The target is polynucleotide kinase.

Target sequence: MLLVEISNTPVIFLDIDGVLNSSISHHHAPDSEKLFFGGDWVYKPLLQAFQNFLKPSPIMIVGVSSWFSVRNEMENVQIMTGLGLIDRFLGTTDFTGGGLSRGNSVLRFVEKI

Starting antibody Fv, with heavy and light chains each numbered sequentially: VH: EVKLLESGPGLVAPSESLSITCTISGFPLPFFGISWIRQPPGKGLEWLGVIWTDDTADFNSLFKSRLSITRDNSKSQVFLEMDSLQTDDTAMYYCAKLLTTGIIGYWGQGTSVTVSS VL: EIVMTQSPKFMSTSIGDRVNITCKATQNVDTKVTWYQQKPGQSPQALIFLAQIPNTGVPARFTGSGSGTDFTLTINNVKSEDLADYFCLQHNSKPLTFGSGTKLEIK

Predicted structure:
């Protein structure tokens, strides 16, 4: 998980695997403590800890996980909304926006670094 | 906490211009588009336009010749200008934060504008 | 411009009922429809993104369905706090256009 400042804004480049889940939580946690997105999942206690870490800060999020690269725009909105992180979500390195989202592409800001 | 706060004149005489300031907090203005929407009394909502993160703007063609949308990222402010107001421009005016996909995600509380002599 | 025809304009219902609110677009808008709730004296709140994705914190009794031209917001097991205006928005094409709204009242 990489934290950088872009245009005076702290930004996390989030890889979901190993941050919001782990091999230990996979083997020991009941399904009731997991939040599923098809065959992928996050461990709710880790998600809550991450949300608490973000809460006092202006940190924004760019998705860099394979979770995002294998999914379309709608599926990525569904994931980030389900994680309670949609308001901090800037997009992915593979996402350029569509339709009426011109100018919101994170690629424009990332390329300047 | 995401907040948008509209500040406008309240009362405007016919044929005069309207200026509304949207002051934002809780998110970085440079990374998100901002739309303007209004609601006339007892009528449906009308999309006025949007300013994008590259400072370009798009407008509803019904209002295009009368509208200007600009922003000042250093002040966290977005500005709506509308010319040649008439009584049917009386409405609640909102600014709203877009999500990364262009979806209107958060609305301001609105500011009431009455056009009357 | 794409016209969003919303019905009903007014709905009076009882606690525990199921309510359906519909929006019909004059052209295909894929799934680019968002539903909003506006409680008296408050600004609009996003309920359902992209026709079917509940916003964070939205109760499970709110669901959205549809694609193309026909869209439905369903409220199951209506509660007193659901007293509000509800409206759809298409964001597939400029200008963005809203449904005319549905006022939901509780008997």
């Amino acid at each position: 998980m990489l934290l950088v400042e872009i245009s005076n804004t702290p930004v996390i480049f989030l890889d979901i695997d190993g941050v919001l889940n782990s091999s230990i939580s996979h083997h020991h946690a009941p399904d009731s403590e997991k939040l599923f997105f098809g065959g992928d999942w996050v461990y709710k206690p880790l998600l809550q800890a991450f949300q608490n870490f973000l809460k006092p800060s202006p940190i924004m999020i760019v998705g860099v996980s394979s979770w995002f690269s294998v999914r379309n725009e709608m599926e990525n909105v569904q994931i980030m909304t389900g994680l309670g992180l949609i308001d901090r979500f800037l997009g992915t390195t593979d996402f350029t926006g569509g339709g009426l989202s011109r100018g919101n592409s994170v690629l424009r800001f990332v390329e300047k670094i | 906490e995401v907040k948008l706060l509209e500040s406008g004149p309240g009362l405007v005489a016919p044929s005069e211009s309207l200026s509304i300031t949207c002051t934002i907090s809780g998110f970085p203005l440079p990374f998100f588009g901002i739309s303007w929407i209004r609601q006339p009394p007892g009528k449906g909502l009308e999309w006025l336009g949007v300013i994008w993160t590259d400072d370009t703007a798009d407008f509803n063609s019904l209002f295009k010749s009368r509208l200007s949308i600009t922003r000042d990222n250093s002040k966290s402010q977005v500005f709506l200008e509308m010319d040649s107001l008439q009584t049917d421009d009386t409405a609640m005016y909102y600014c709203a934060k877009l999500l990364t996909t262009g979806i209107i995600g958060y609305w301001g509380q609105g500011t009431s504008v009455t056009v009357s002599s | 411009e794409i016209v969003m025809t919303q019905s009903p304009k007014f709905m009076s219902t009882s606690i525990g009922d199921r309510v359906n609110i519909t929006c019909k677009a004059t052209q295909n808008v894929d799934t680019k429809v968002t539903w909003y709730q506006q409680k008296p004296g408050q600004s609009p709140q996003a309920l359902i993104f992209l026709a079917q994705i509940p916003n964070t914190g939205v109760p499970a009794r709110f669901t959205g369905s549809g694609s193309g031209t026909d869209f439905t917001l369903t409220i199951n097991n209506v509660k007193s706090e659901d007293l509000a205006d509800y409206f759809c928005l298409q964001h597939n094409s400029k200008p963005l256009t809203f449904g005319s709204g549905t006022k939901l009242e509780i008997k």

Every structure and binding outcome here is computed, with nothing measured experimentally.

## Mutant 1

How do heavy phenylalanine 32 to methionine and light threonine 56 to alanine affect complex formation?

Prediction: It is strongly disfavoured relative to the starting design, our first template. In the template, heavy Phe32 (CDR-H1) packs against target Met60 and Leu90, while light Thr56 (CDR-L2) hydrogen-bonds to the target's Thr81 backbone. The mutant has no reliable pose, perhaps through losing the ring, the hydroxyl or both.

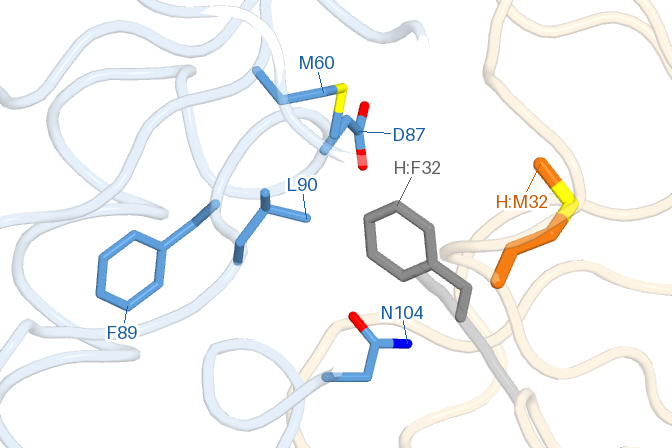
Heavy phenylalanine 32 to methionine near target Met60 and Leu90, with the old side chain gray, the new orange and target residues blue. Here and below, any dashes link polar atoms that lie close in one sampled model; a bond that most other predictions lack is treated as absent in the text.

## Mutant 2

Do heavy proline 28 to isoleucine, glycine 33 to serine and aspartate 58 to asparagine help or harm binding?

Prediction: They harm it badly, leaving no dependable pose. Heavy Pro28 (CDR-H1) normally rests on target Thr9 and Met60, and heavy Asp58 (CDR-H2) forms a salt bridge with target Arg102, which neutral asparagine cannot do. Heavy Gly33 has no steady contact but may influence loop shape.

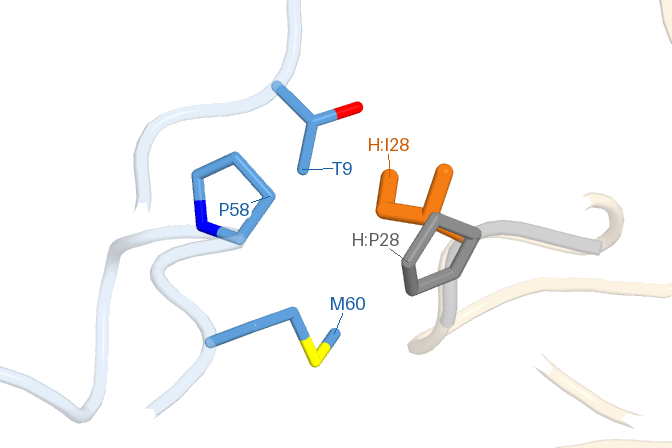
Heavy proline 28 to isoleucine near target Thr9 and Met60.

## Mutant 3

Are heavy proline 28 to phenylalanine, threonine 56 to aspartate and tyrosine 106 to phenylalanine enhancing, neutral or detrimental for affinity?

Prediction: Strongly detrimental, with no trustworthy pose. The template's heavy Thr56 (CDR-H2) hydrogen-bonds to target Arg102, and heavy Tyr106 (CDR-H3) to target Asp87. Phenylalanine cannot keep the latter bond, and may also be too bulky for heavy position 28.

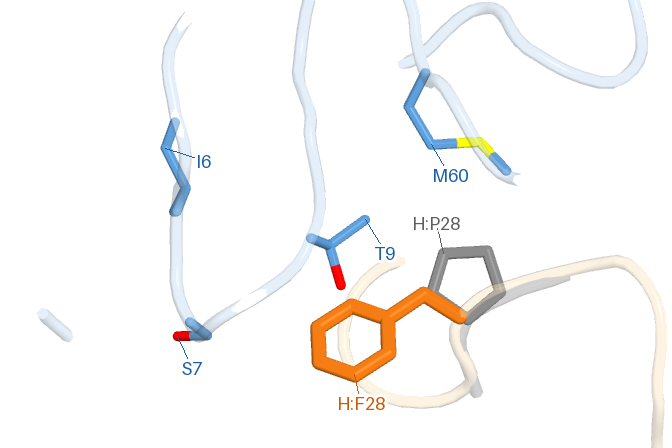
Heavy proline 28 to phenylalanine near target Thr9 and Met60.

## Mutant 4

What happens to complex formation with heavy phenylalanine 31 to isoleucine, heavy threonine 53 to valine and light isoleucine 53 to leucine?

Prediction: It is strongly disfavoured, and the pose becomes uncertain. All three edits disturb existing contacts. Heavy Phe31 (CDR-H1) spans target Ile6, Ser7, Thr9, Leu90 and Phe109. Heavy Thr53 (CDR-H2) hydrogen-bonds to the target's Gly103 backbone, and light Ile53 (CDR-L2) lies along the target helix from Met74 to Thr81.

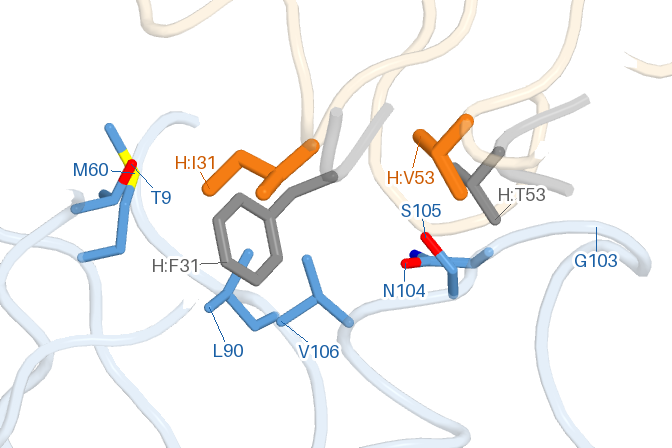
Heavy phenylalanine 31 to isoleucine and threonine 53 to valine near target Thr9, Leu90 and Gly103.

## Mutant 5

Is binding helped or harmed by heavy threonine 101 to alanine, heavy glycine 105 to arginine and light threonine 31 to aspartate?

Prediction: Helped, and this becomes the template. In CDR-H3, heavy Ala101 keeps its contact with target Glu73, while heavy Arg105 adds a salt bridge to target Asp87. In CDR-L1, light Asp31 settles against target Met74, previously only grazed, and light Lys32 pairs with Glu73. The new charge pairs plausibly outweigh losses such as heavy Lys97's bond to the Asp87 backbone.

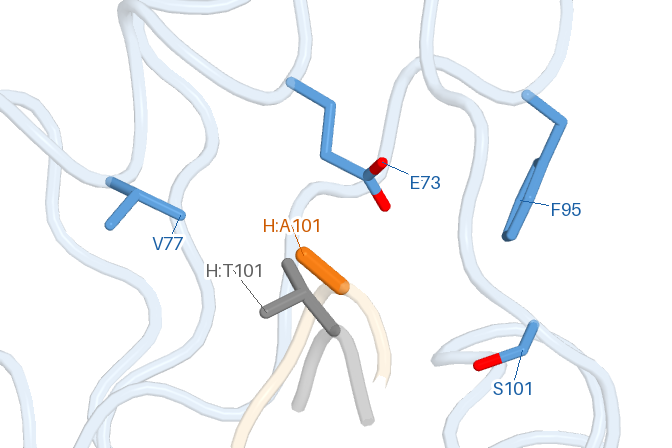
Heavy threonine 101 to alanine near target Glu73 and Val77.

## Mutant 6

How would you classify the effect on affinity of heavy threonine 53 to asparagine, heavy isoleucine 103 to valine and light leucine 50 to isoleucine?

Prediction: Detrimental. Heavy Asn53 bonds to target Gly103 and Ser105, where threonine now makes only glancing contact, and light Ile50 (CDR-L2) retains target Met74 and Val77. However, the shorter heavy Val103 (CDR-H3) loses Val77, and light Lys32 loses target Glu73. A looser grip on the helix may outweigh the gains.

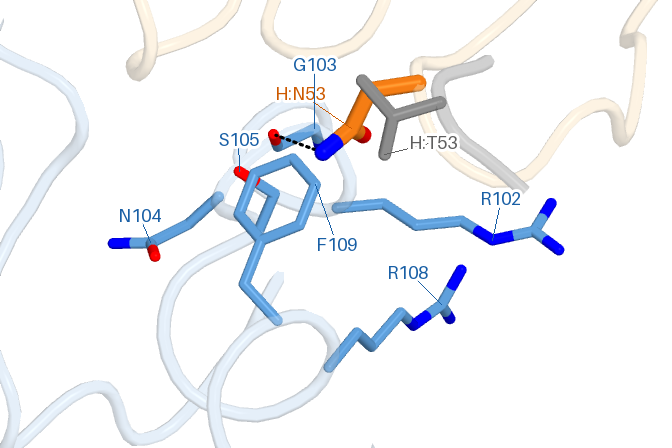
Heavy threonine 53 to asparagine near target Gly103 and Ser105.

## Mutant 7

Can you predict how heavy phenylalanine 31 to isoleucine, arginine 105 to histidine and tyrosine 106 to threonine affect complex formation?

Prediction: It is strongly disfavoured. Heavy Ile31 reaches target Met60 but gives up Ile6, Ser7 and Phe109. At target Asp87, heavy His105 offers a hydrogen bond in place of the salt bridge, and heavy Thr106 makes no steady contact. Smaller side chains seem to weaken both patches.

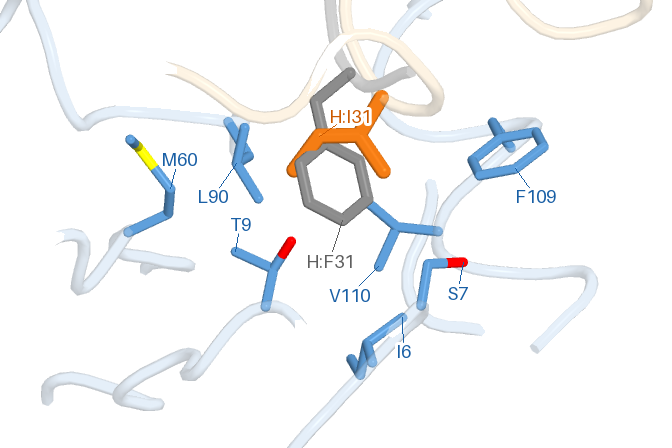
Heavy phenylalanine 31 to isoleucine near target Thr9, Met60 and Leu90.

## Mutant 8

Plainly, do heavy threonine 100 to aspartate, arginine 105 to aspartate and tyrosine 106 to leucine help or harm binding?

Prediction: They harm it severely, and no convincing pose emerges. One new carboxylate replaces a CDR-H3 contact with hydrophobic target Phe89. The other replaces target Asp87's positive partner, probably creating repulsion, while leucine cannot supply tyrosine's hydrogen bond.

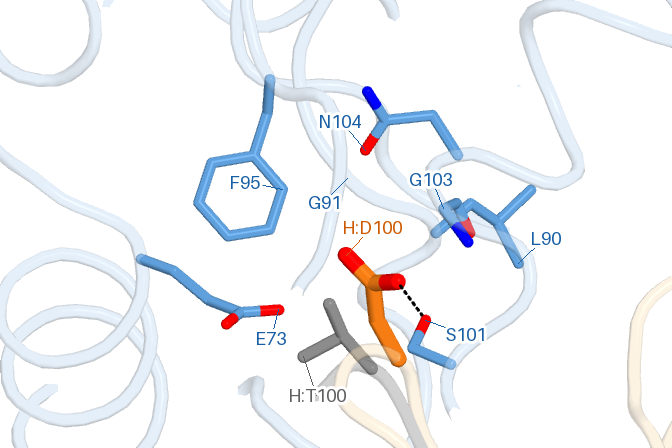
Heavy threonine 100 to aspartate near target Leu90 and Gly91.

## Mutant 9

For affinity, are heavy phenylalanine 31 to tyrosine, heavy tyrosine 106 to phenylalanine and light leucine 50 to aspartate enhancing, neutral or detrimental?

Prediction: Detrimental. Heavy Tyr31 bonds to the target's Ile6 backbone but leaves Ser7 and Phe109. Heavy Phe106 still touches target Asp87 without bonding to it. Light Asp50 loses target Val77 and only brushes Met74, suggesting that charge suits this greasy spot poorly.

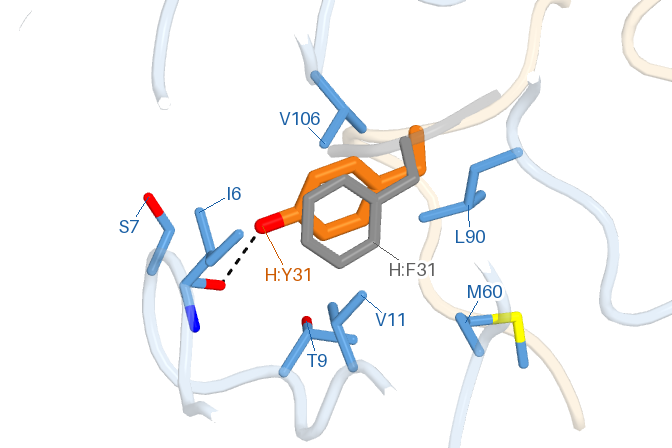
Heavy phenylalanine 31 to tyrosine near target Ile6, Thr9 and Leu90.

## Mutant 10

How does complex formation respond to heavy phenylalanine 32 to tyrosine, light phenylalanine 49 to methionine and light isoleucine 53 to threonine?

Prediction: It is disfavoured. Heavy Tyr32 trades target Met60 for a bond to the Asp87 backbone. In the framework, light Met49 only skims target Thr81, which the ring had packed against. Light Thr53 loses target Met74 and Val77. Thinner hydrophobic coverage is a likely cause.

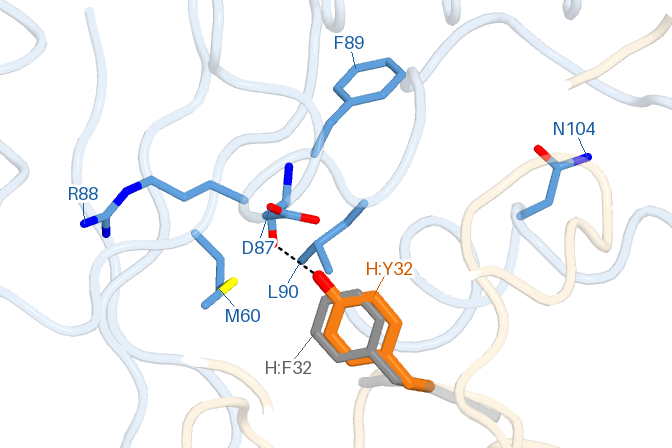
Heavy phenylalanine 32 to tyrosine near target Met60, Asp87 and Leu90.

## Mutant 11

Does binding gain or suffer from heavy proline 28 to leucine, threonine 53 to aspartate and threonine 56 to tryptophan?

Prediction: Neither, really, so the template stays. Replacing two weakly engaged threonines, heavy Asp53 bonds to target Ser105 and pairs with Arg108, while heavy Trp56 lies against target Arg102. Meanwhile, heavy Leu28 loses target Thr9, and heavy Phe31 exchanges target Ile6 for Met60 and Val106. Gains and losses may cancel.

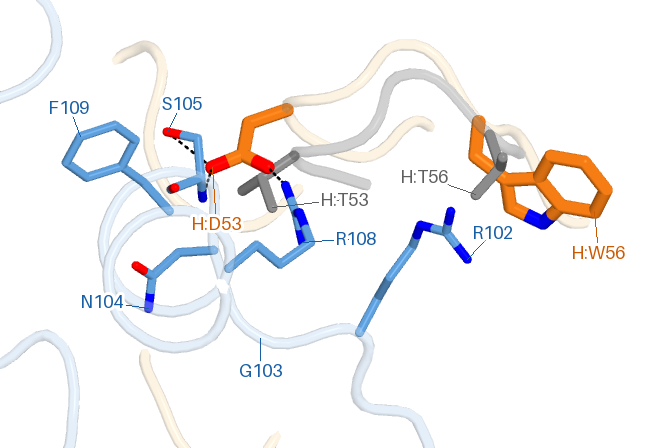
Heavy threonine 53 to aspartate and threonine 56 to tryptophan near target Arg102, Ser105 and Arg108.

## Mutant 12

Which describes the affinity effect of heavy phenylalanine 31 to lysine and light isoleucine 53 to proline: enhancing, neutral or detrimental?

Prediction: Strongly detrimental, without a credible pose. Lysine brings charge to where the ring meets target Ile6 and Leu90. Proline removes the branched side chain covering the target helix and may distort CDR-L2.

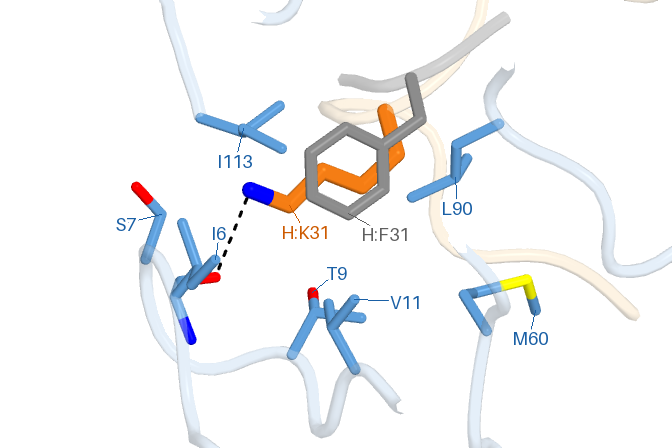
Heavy phenylalanine 31 to lysine near target Ile6, Thr9 and Leu90.

## Mutant 13

What do heavy threonine 100 to valine and light aspartate 30 to glycine do to complex formation?

Prediction: It is favoured, and both edits enter the template. Valine swaps threonine's hydroxyl for a methyl group, keeping target Phe89 and adding Leu90. That hydrophobic match is a plausible explanation. Light position 30 (CDR-L1) has no steady contact before or after, though it could act indirectly.

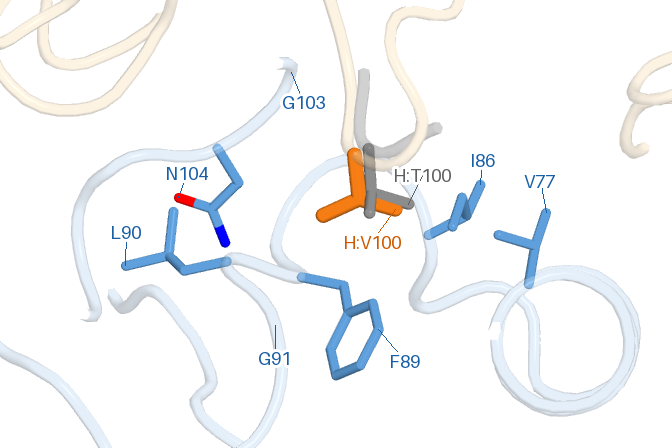
Heavy threonine 100 to valine near target Phe89 and Leu90.

## Mutant 14

Will heavy proline 30 to arginine, heavy aspartate 54 to threonine and light leucine 96 to glutamate help or harm binding?

Prediction: They help, and all three are carried forward. Where proline made no steady contact, heavy Arg30 (CDR-H1) bonds to target Ser7 and the Ile113 backbone. The pose shifts, heavy Thr54 lacks aspartate's salt bridge to target Arg108, and CDR-H2 also releases Arg102. Light position 96 (CDR-L3) is out of steady contact either way. Arginine's reach may compensate for the losses.

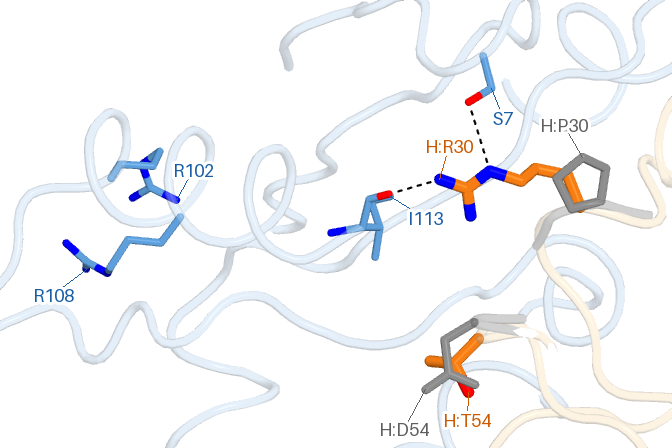
Heavy proline 30 to arginine and aspartate 54 to threonine near target Ser7, Arg108 and Ile113.

## Mutant 15

Are heavy arginine 30 to proline and valine 100 to threonine enhancing, neutral or detrimental for affinity?

Prediction: Detrimental. These reversions remove the bonds to target Ser7 and Ile113 and the packing against Leu90. This supports keeping heavy Arg30 and Val100 as a pair, without separating their contributions.

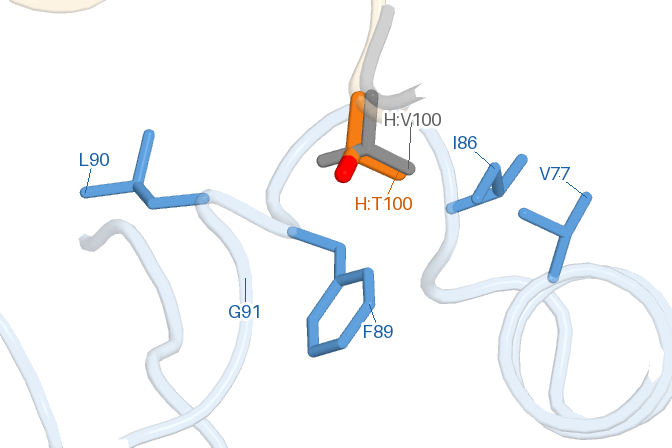
Heavy valine 100 to threonine near target Phe89 and Leu90.

## Mutant 16

How does complex formation fare with heavy leucine 99 to tyrosine and arginine 105 to tyrosine?

Prediction: It is strongly disfavoured. Heavy Tyr99 (CDR-H3) packs against target Ile86 and Asp87, which leucine scarcely touches, and bonds to Asp87. But heavy Tyr105 forfeits the salt bridge there, and light Ile53 loses target Thr81. A neutral hydrogen bond seems a poor substitute for the charge pair.

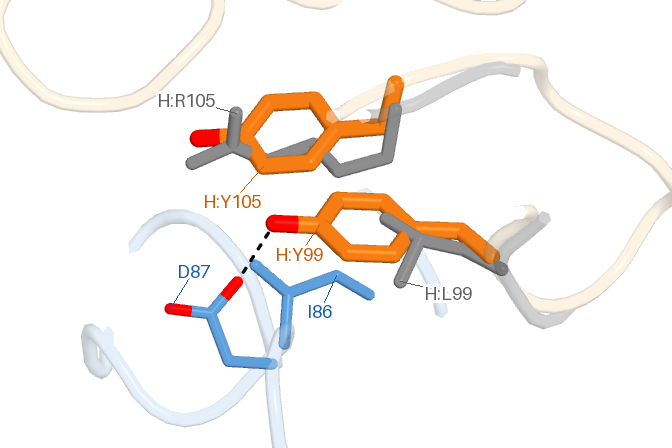
Heavy leucine 99 to tyrosine and arginine 105 to tyrosine near target Ile86 and Asp87.

## Mutant 17

Do light phenylalanine 49 to leucine and threonine 56 to valine help or harm binding?

Prediction: Neither, really, and the template is retained. Light Leu49 only grazes target Thr81, and light Val56 loses the hydrogen bond to its backbone. The contacts do not explain why these losses cost so little.

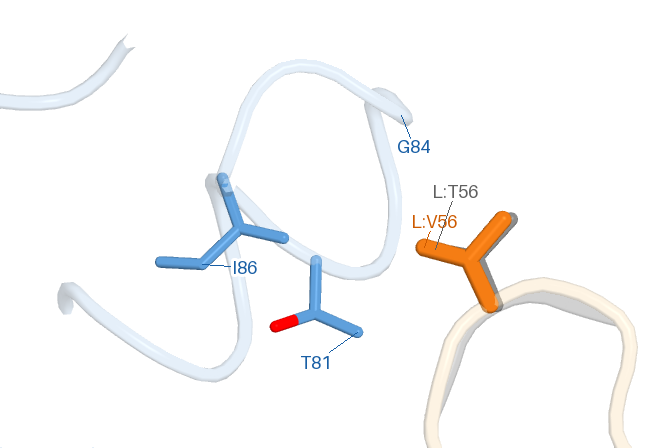
Light threonine 56 to valine near target Thr81, Gly84 and Ile86.

## The design and its target

The best design is mutant 14, which includes the edits of mutants 5 and 13. It has a confidently modelled interface and is predicted to bind far better than the start.

Its sequence: VH: EVKLLESGPGLVAPSESLSITCTISGFPLRFFGISWIRQPPGKGLEWLGVIWTTDTADFNSLFKSRLSITRDNSKSQVFLEMDSLQTDDTAMYYCAKLLVAGIIRYWGQGTSVTVSS VL: EIVMTQSPKFMSTSIGDRVNITCKATQNVGDKVTWYQQKPGQSPQALIFLAQIPNTGVPARFTGSGSGTDFTLTINNVKSEDLADYFCLQHNSKPETFGSGTKLEIK

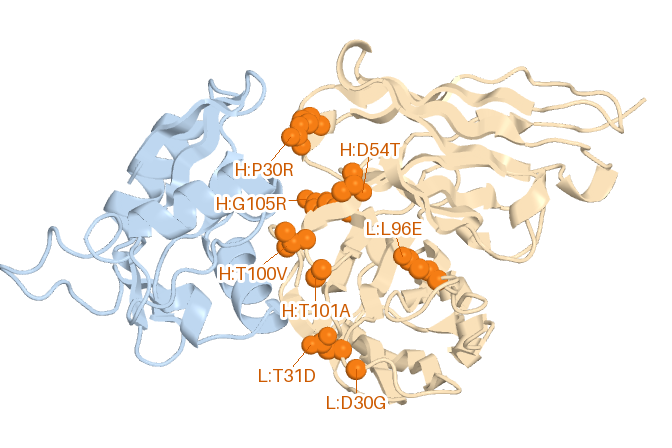
The whole final complex, with the target pale blue, the binder pale orange and side chains that differ from the start as orange spheres.

Because edits come in groups, the preferences at individual positions are inferences. The predictions favour hydrophobic coverage of two target surfaces. Heavy Phe31, Phe32 and Val100 gather around target Leu90, with heavy Pro28 against neighbouring Thr9 and Met60. Light Leu50, light Ile53 and heavy Ile103 cover the target helix around Met74 and Val77.

Around this packing, the predictions favour positive partners for the target's acids: heavy Arg105 for Asp87, supported by heavy Tyr106's hydroxyl, and light Lys32 for Glu73. A long hydrogen-bond donor at heavy position 30 reaches target Ser7 and Ile113. Extra CDR-H2 contacts bring no clear predicted gain, and light positions 49 and 56 tolerate leucine and valine together.

The predictions argue against replacing the aromatic rings at heavy positions 31 and 32, putting charged or polar side chains on the hydrophobic patches, and removing the positive charge that faces target Asp87.